Side-chain swaps in a minibinder against a bacterial four-helix bundle

The target was a bacterial four-helix bundle protein, possibly a single domain of a longer chain. Its site comprised helical surfaces near both ends of the sequence and a central stretch containing a short loop.

Target sequence: MKIEHFEDLECWQVAREFVKFIYALVKKPKFAKDFCLSGQITGAGISIMNNIAEGWASQSSAEFIRFLVYSRRSCAECQNCFYVALDQSYISKEEFKKGYGSALREIQIIDGLLRYLRKLKSKCSKRSND

Starting sequence of the 91-residue minibinder: MEKSAKEIAKELKEAMKKDPKEAVRVIFKYAFGKLSKDGKKLADKVYEKLKEYFPKSPEEFLKNAIDFFLLLFGDEEARKRLRALKAEIRQ

This is the structural model for those sequences.
């Protein structure tokens, strides 16, 4: 059991495994020499984890939604970077499929949370505005 | 956890009469098998986010809490227990 609590969230745990995969890829010799792409994809990956942790630490569900949207955007950024890495032959087609699919799994988990939280918020706003 | 989903659902009905925060702790304990000090803090944080959208129906609140746990946590044994518990709400 973690003291900080965001460590217990599935979306964070999946993001952590995804970031480990990204760092394994950027250590490949050709990829490692491309400082621009390596920096961008690792930065986007870390941002997924950071935004989940920050959103969970906030006391507001509205802030949690906002940070989850930021994490979702960083997943898409990683997917874009995987296309660049594939085109430069830094990664195989198999590595591309795994990376793209891992980002998609993270997006799907985040989207489930976003749909849920927005539905709760909508019920509250609807009652208040009626 | 030795109690069945049906027994926990009855406990949840009684907890909702007293304190919805305690009901969330009961859900957590059933799902994960224990309620450590850290587990209690996590359950209370889940309650804090849920209470912003508190429904009139106790059953709706319990279902919302169970659904949130299902979305937050990836432990498949916990998910199995949570789904069984949700099925017992309104039994």
């Amino acid at each position: 059991m973690k003291i900080e609590h965001f460590e217990d969230l599935e979306c964070w745990q999946v993001a952590r495994e995804f970031v480990k995969f990204i760092y394994a890829l950027v250590k490949k010799p050709k990829f490692a020499k491309d400082f621009c792409l390596s920096g961008q994809i690792t930065g986007a990956g870390i941002s997924i984890m950071n935004n989940i942790a920050e959103g969970w630490a906030s006391q507001s569900s509205a802030e949690f939604i906002r940070f989850l949207v930021y994490s979702r955007r960083s997943c898409a950024e990683c997917q874009n970077c995987f296309y660049v890495a594939l085109d430069q032959s830094y990664i195989s087609k198999e590595e591309f499929k795994k990376g793209y699919g891992s980002a998609l799994r993270e997006i799907q988990i985040i989207d489930g949370l976003l749909r849920y939280l927005r539905k709760l918020k909508s019920k509250c706003s609807k009652r208040s505005n009626d | 956890m030795e109690k069945s989903a049906k027994e926990i659902a009855k406990e949840l009905k009684e907890a909702m009469k007293k304190d919805p925060k305690e009901a969330v702790r009961v859900i957590f304990k059933y799902a994960f098998g224990k309620l450590s000090k850290d587990g209690k803090k996590l359950a209370d944080k889940v309650y804090e986010k849920l209470k912003e959208y508190f429904p009139k129906s106790p059953e709706e609140f319990l279902k919302n809490a169970i659904d949130f746990f299902l979305l937050l946590f990836g432990d498949e044994e916990a998910r199995k227990r949570l789904r069984a518990l949700k099925a017992e709400i309104r039994q």

All structures and outcomes here were predicted rather than measured, and real binding may differ. Each design was made from, and compared with, the best so far, called the incumbent. Swaps always refer to binder residues.

The first design, Glu52Leu in helix 3, was computed to be strongly unfavorable. Glu52 had hydrogen-bonded to target Ser61, including its backbone. Leucine cannot make such bonds, which may explain why the complex was no longer predicted with confidence.

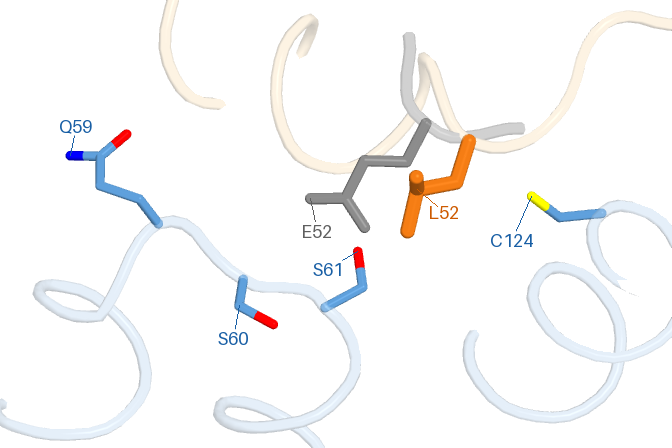
Glu52Leu near target Gln59, Ser60 and Ser61, with the old side chain gray, the new one orange and target residues blue. Throughout, dashed lines are the polar contacts of just the one model drawn; the discussion ignores those that don't recur across predictions.

Asp67Asn, in helix 4, was also computed to be strongly unfavorable. Both side chains lay against target Tyr116. The swap removed a negative charge while preserving size, but the contacts did not explain the penalty.

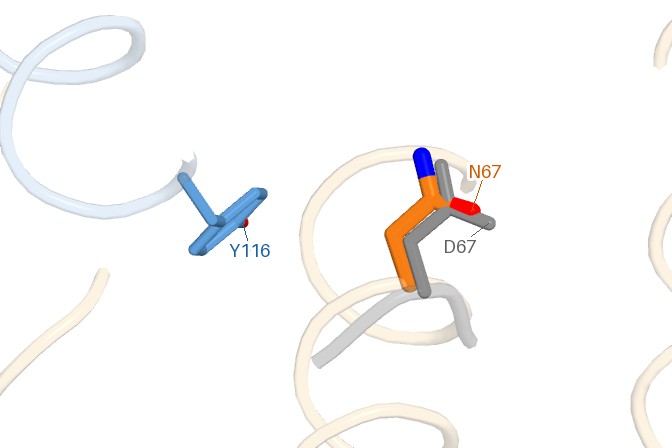
Asp67Asn beside target Tyr116.

Pairing Phe73Arg with Gly74Asn, in the loop after helix 4, gave a strongly unfavorable computed result. Phe73 had rested on target Asp8 and Gly74 had grazed target Glu10, but the variant could not be placed reliably. Losing the ring or the glycine's backbone freedom could each have contributed.

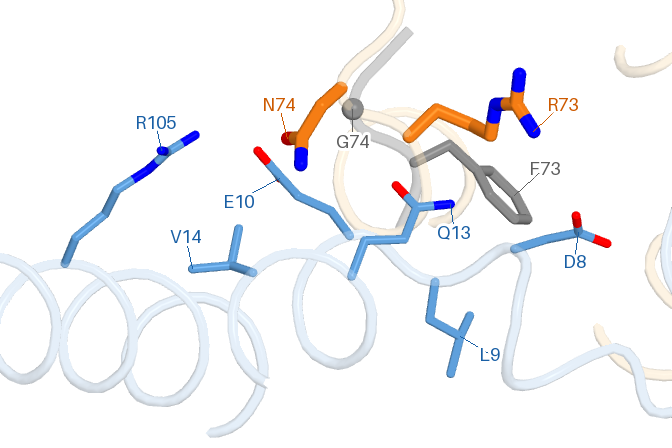
Phe73Arg and Gly74Asn, overlaid on the earlier pose, near target Asp8, Leu9 and Glu10.

Tyr53Phe with Phe73Gln was likewise computed to be highly unfavorable. Tyr53, in the loop after helix 3, had fitted against target Ser61, Leu120, Lys121 and Cys124. The design lost both that residue's hydroxyl and the ring over target Asp8, and its placement became uncertain. The two effects could not be separated.

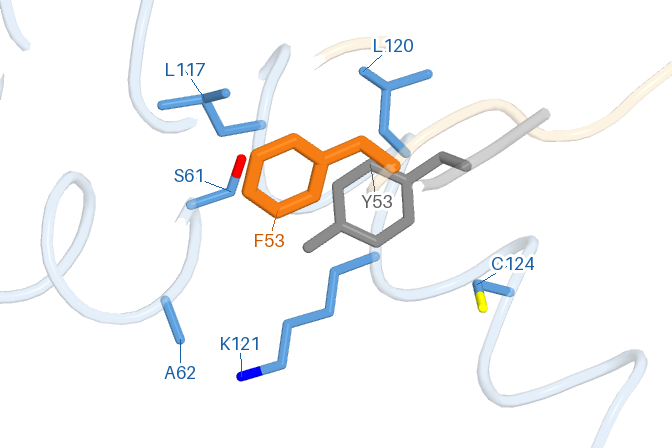
Tyr53Phe, overlaid on the earlier pose, among target Ser61, Leu120, Lys121 and Cys124.

Lys56Asp, in the same loop as Tyr53, was computed to be unfavorable. Lys56 had sat near the like charge of target Arg127, but the shorter aspartate hardly reached that arginine and formed no salt bridge. Reversing the charge brought no benefit, although binder Leu42 gained contact with target Trp56.

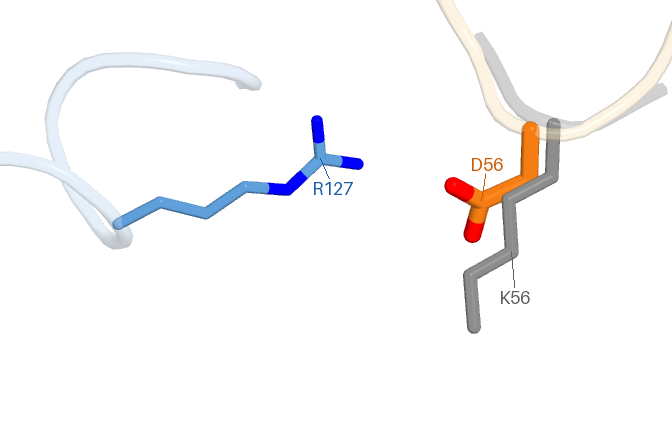
Lys56Asp near target Arg127.

For Phe68Tyr, in helix 4, the computed effect was strongly unfavorable. The ring still met target Tyr116 and Leu117, and binder Lys41 gained contact with target His5. No lost contact accounted for the result, though a hydroxyl may have been costly to bury in this hydrophobic patch.

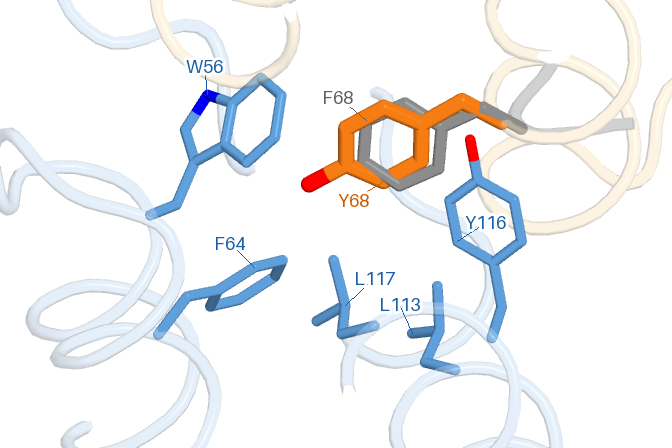
Phe68Tyr with target Trp56, Phe64, Leu113, Tyr116 and Leu117.

Phe68Leu was computed to be strongly unfavorable as well. Leucine kept the contact with target Tyr116 but lost Leu117, and a new contact between binder Leu72 and target Leu113 did not compensate. Together, the two swaps suggested that this position needed both the reach and the nonpolar character of phenylalanine.

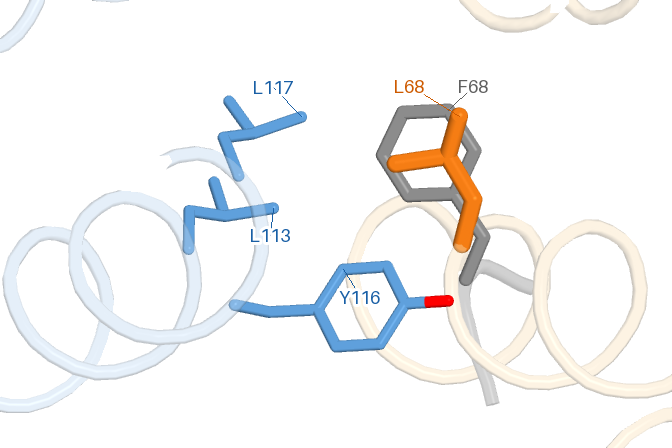
Phe68Leu against target Leu113, Tyr116 and Leu117.

In helix 5, Arg79Gln was computed to be unfavorable. Arg79 had formed a salt bridge with target Glu10, whereas the shorter, neutral glutamine made no lasting contact. Losing the charge pair probably outweighed the added packing of binder Leu42 on target Trp56 and binder Leu72 on target Leu113.

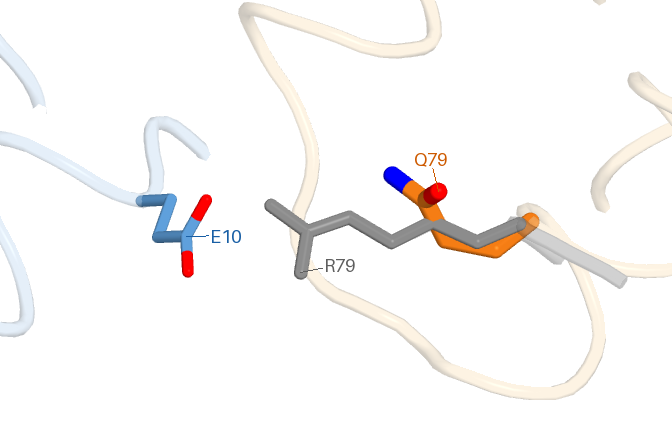
Arg79Gln near target Glu10.

Gly39Phe and Leu42Gln, made together in helix 3, were computed to be highly unfavorable. Gly39 had made no persistent target contact, while Leu42 had covered target His5 and Asp8. The variant had no dependable pose. Crowding by the new ring or polarity in place of leucine could have been responsible.

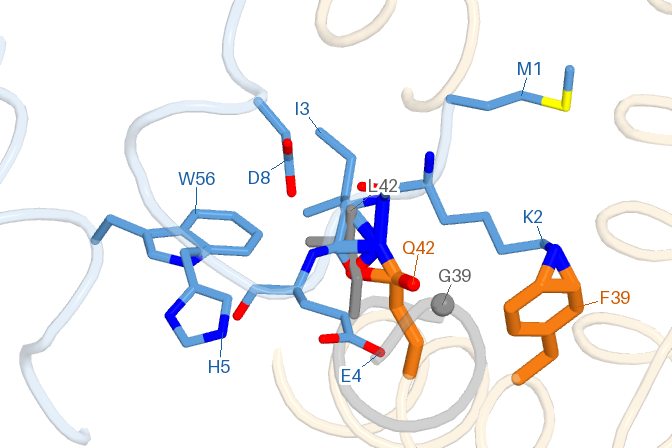
Gly39Phe and Leu42Gln near target His5, Asp8 and Trp56.

Lys49Phe, further along helix 3, was computed to be favorable and became the incumbent. Lysine had lain against target Trp56 and Phe64 and hydrogen-bonded to the backbone of target Ser58. Phenylalanine gave up that bond, kept both aromatic neighbors and added contacts with target Ser60 and Ser61. A ring probably filled this aromatic recess better than a flexible, charged chain. Nearby, binder Glu52 settled against target Ser61, while binder Tyr53 shifted from target Ser61 and Lys121 to Lys123.

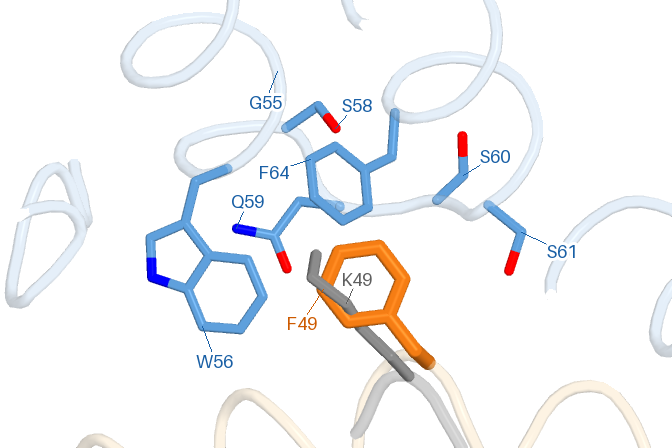
Lys49Phe among target Trp56, Ser58, Ser60, Ser61 and Phe64.

On this background, Leu42Met was computed to be about neutral and was not retained. Methionine touched target His5, Asp8 and Trp56, just as leucine did in the incumbent. The position appeared to accept either medium-sized nonpolar side chain.

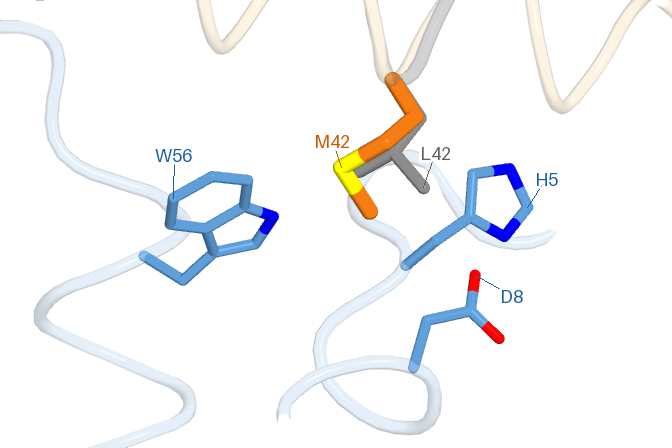
Leu42Met against target His5, Asp8 and Trp56.

Phe73Lys alone was computed to be strongly unfavorable. Although lysine might have paired with target Asp8, on which the ring had rested, no convincing complex emerged. Ring packing seemed to matter more than complementary charge, consistent with the earlier paired designs carrying arginine or glutamine here.

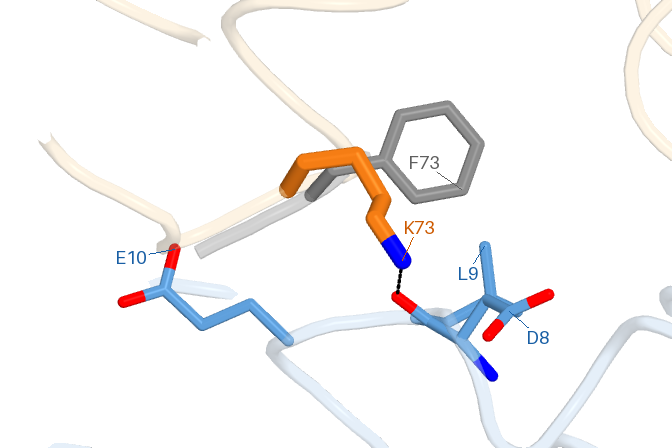
Phe73Lys near target Asp8, Leu9 and Glu10.

The combination of Glu52Val and Leu72Lys produced a strongly unfavorable computed outcome, again without a reliable pose. Valine could not reproduce the hydrogen bonds to target Ser61. Leu72, in helix 4, had nestled among target Leu9, Trp56 and Leu113, with a backbone hydrogen bond to target Glu10, so lysine may have brought a charge into a nonpolar pocket. Either swap could have sufficed.

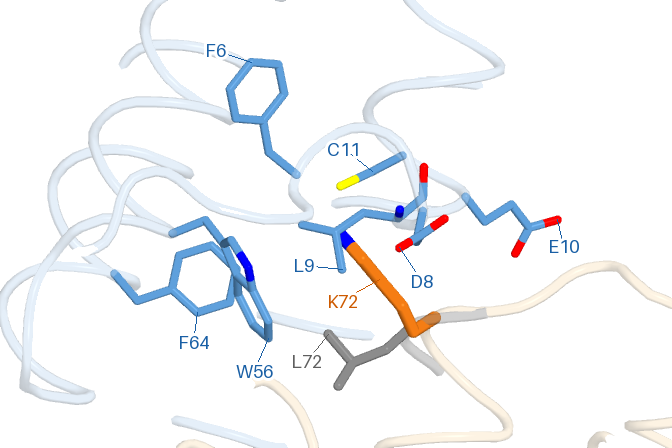
Leu72Lys, overlaid on the earlier pose, near target Leu9, Glu10, Trp56 and Phe64.

Leu71Ala, also in helix 4, was computed to be strongly unfavorable. Leucine had spanned target Gly112, Leu113 and Tyr116, but alanine reached only Leu113. The salt bridge from binder Arg79 to target Glu10 also disappeared, suggesting that the lost bulk loosened the neighboring interface.

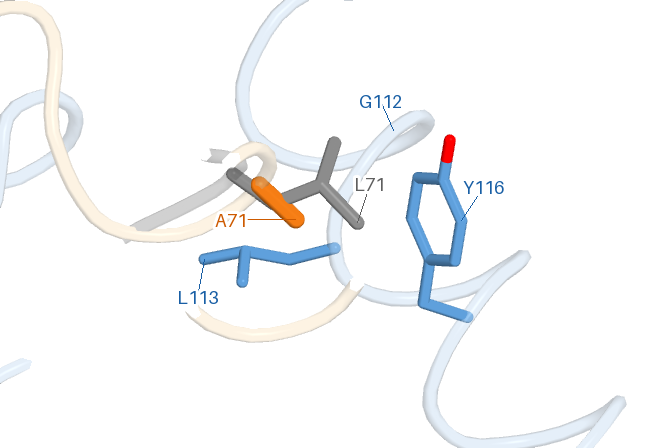
Leu71Ala beside target Gly112, Leu113 and Tyr116.

Asp38Gly with Phe54Pro was computed to be favorable, and this design became the incumbent. In helix 3, Asp38 had leaned on target His5, which glycine only brushed. In the following loop, Phe54 had lacked a stable target contact, whereas the Pro54 backbone hydrogen-bonded to target Arg127. Binder Tyr53 regained its packing on target Ser61 and Lys121 and added a hydrogen bond to Ser61. Target Lys123 lost its contact with Tyr53 and its salt bridge with binder Glu60. Proline may have held the loop in a suitable shape, but neither swap was tested alone.

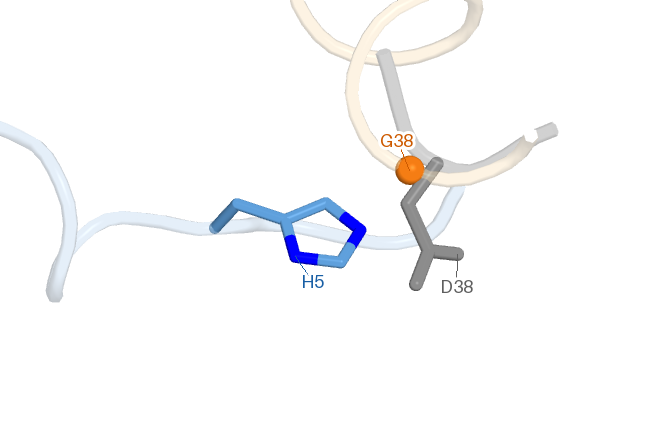
Asp38Gly beside target His5.

Phe73Tyr was computed to be unfavorable, though less severely than the earlier lysine swap. Tyrosine preserved the packing on target Asp8, so the contacts offered no explanation. The ring may have limited the damage, with the hydroxyl poorly suited to its surroundings.

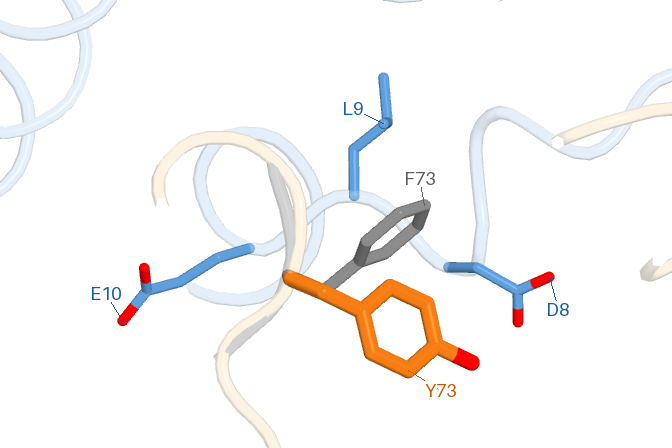
Phe73Tyr near target Asp8, Leu9 and Glu10.

The computed effect of Glu52Gln was unfavorable. Glutamine kept the hydrogen bonds to target Ser61 and added one to the backbone of target Gln59, but no longer packed on Ser61. The milder penalty than with leucine suggested that hydrogen bonding mattered here, with glutamate's charge or fit contributing something further.

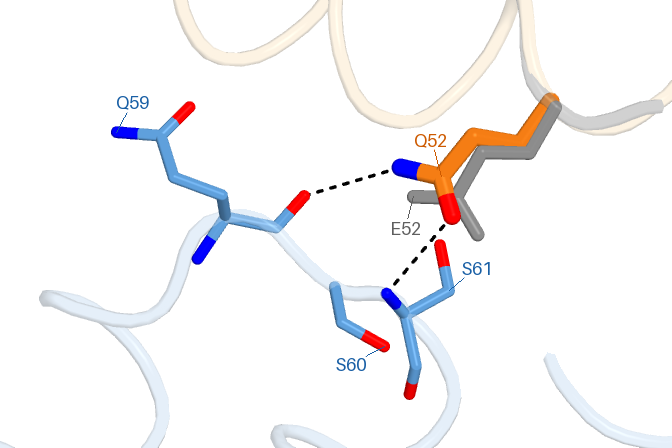
Glu52Gln beside target Gln59, Ser60 and Ser61.

The best design overall carried Lys49Phe, Asp38Gly and Phe54Pro. It was computed to be far more favorable than the starting design, and its interface was predicted with confidence.

Final sequence: MEKSAKEIAKELKEAMKKDPKEAVRVIFKYAFGKLSKGGKKLADKVYEFLKEYPPKSPEEFLKNAIDFFLLLFGDEEARKRLRALKAEIRQ

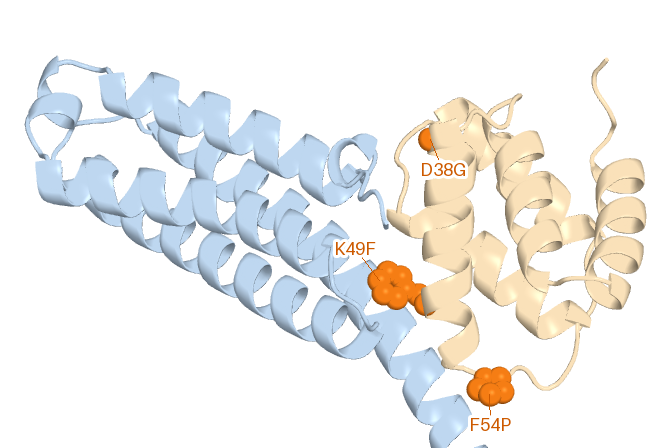
The final complex, with the target pale blue, the binder pale orange and the side chains that differ from the start as orange spheres.

Overall, the predictions favored a close-fitting nonpolar center: binder Phe49 against target Trp56 and Phe64, Phe68 and Leu71 over the target helix bearing Leu113, Tyr116 and Leu117, and Leu72 among target Leu9, Trp56 and Leu113. At one edge, they favored phenylalanine at binder position 73 over target Asp8, with leucine or methionine at position 42. Around the center, they preferred binder Glu52 bonded to target Ser61, Arg79 paired with target Glu10, and Asp67 beside target Tyr116. The best design also set Tyr53 against target Leu120 and Cys124, and Pro54 and Glu60 by target Arg127, although support for Tyr53, Leu72, Pro54 and Gly38 came only from paired swaps, and Glu60 was never varied.

The predictions argued against shrinking binder positions 68 or 71, adding a hydroxyl at 68 or 73, and neutralizing 52, 67 or 79. They also disfavored swaps that merely matched a nearby target charge, as with Lys56Asp and Phe73Lys.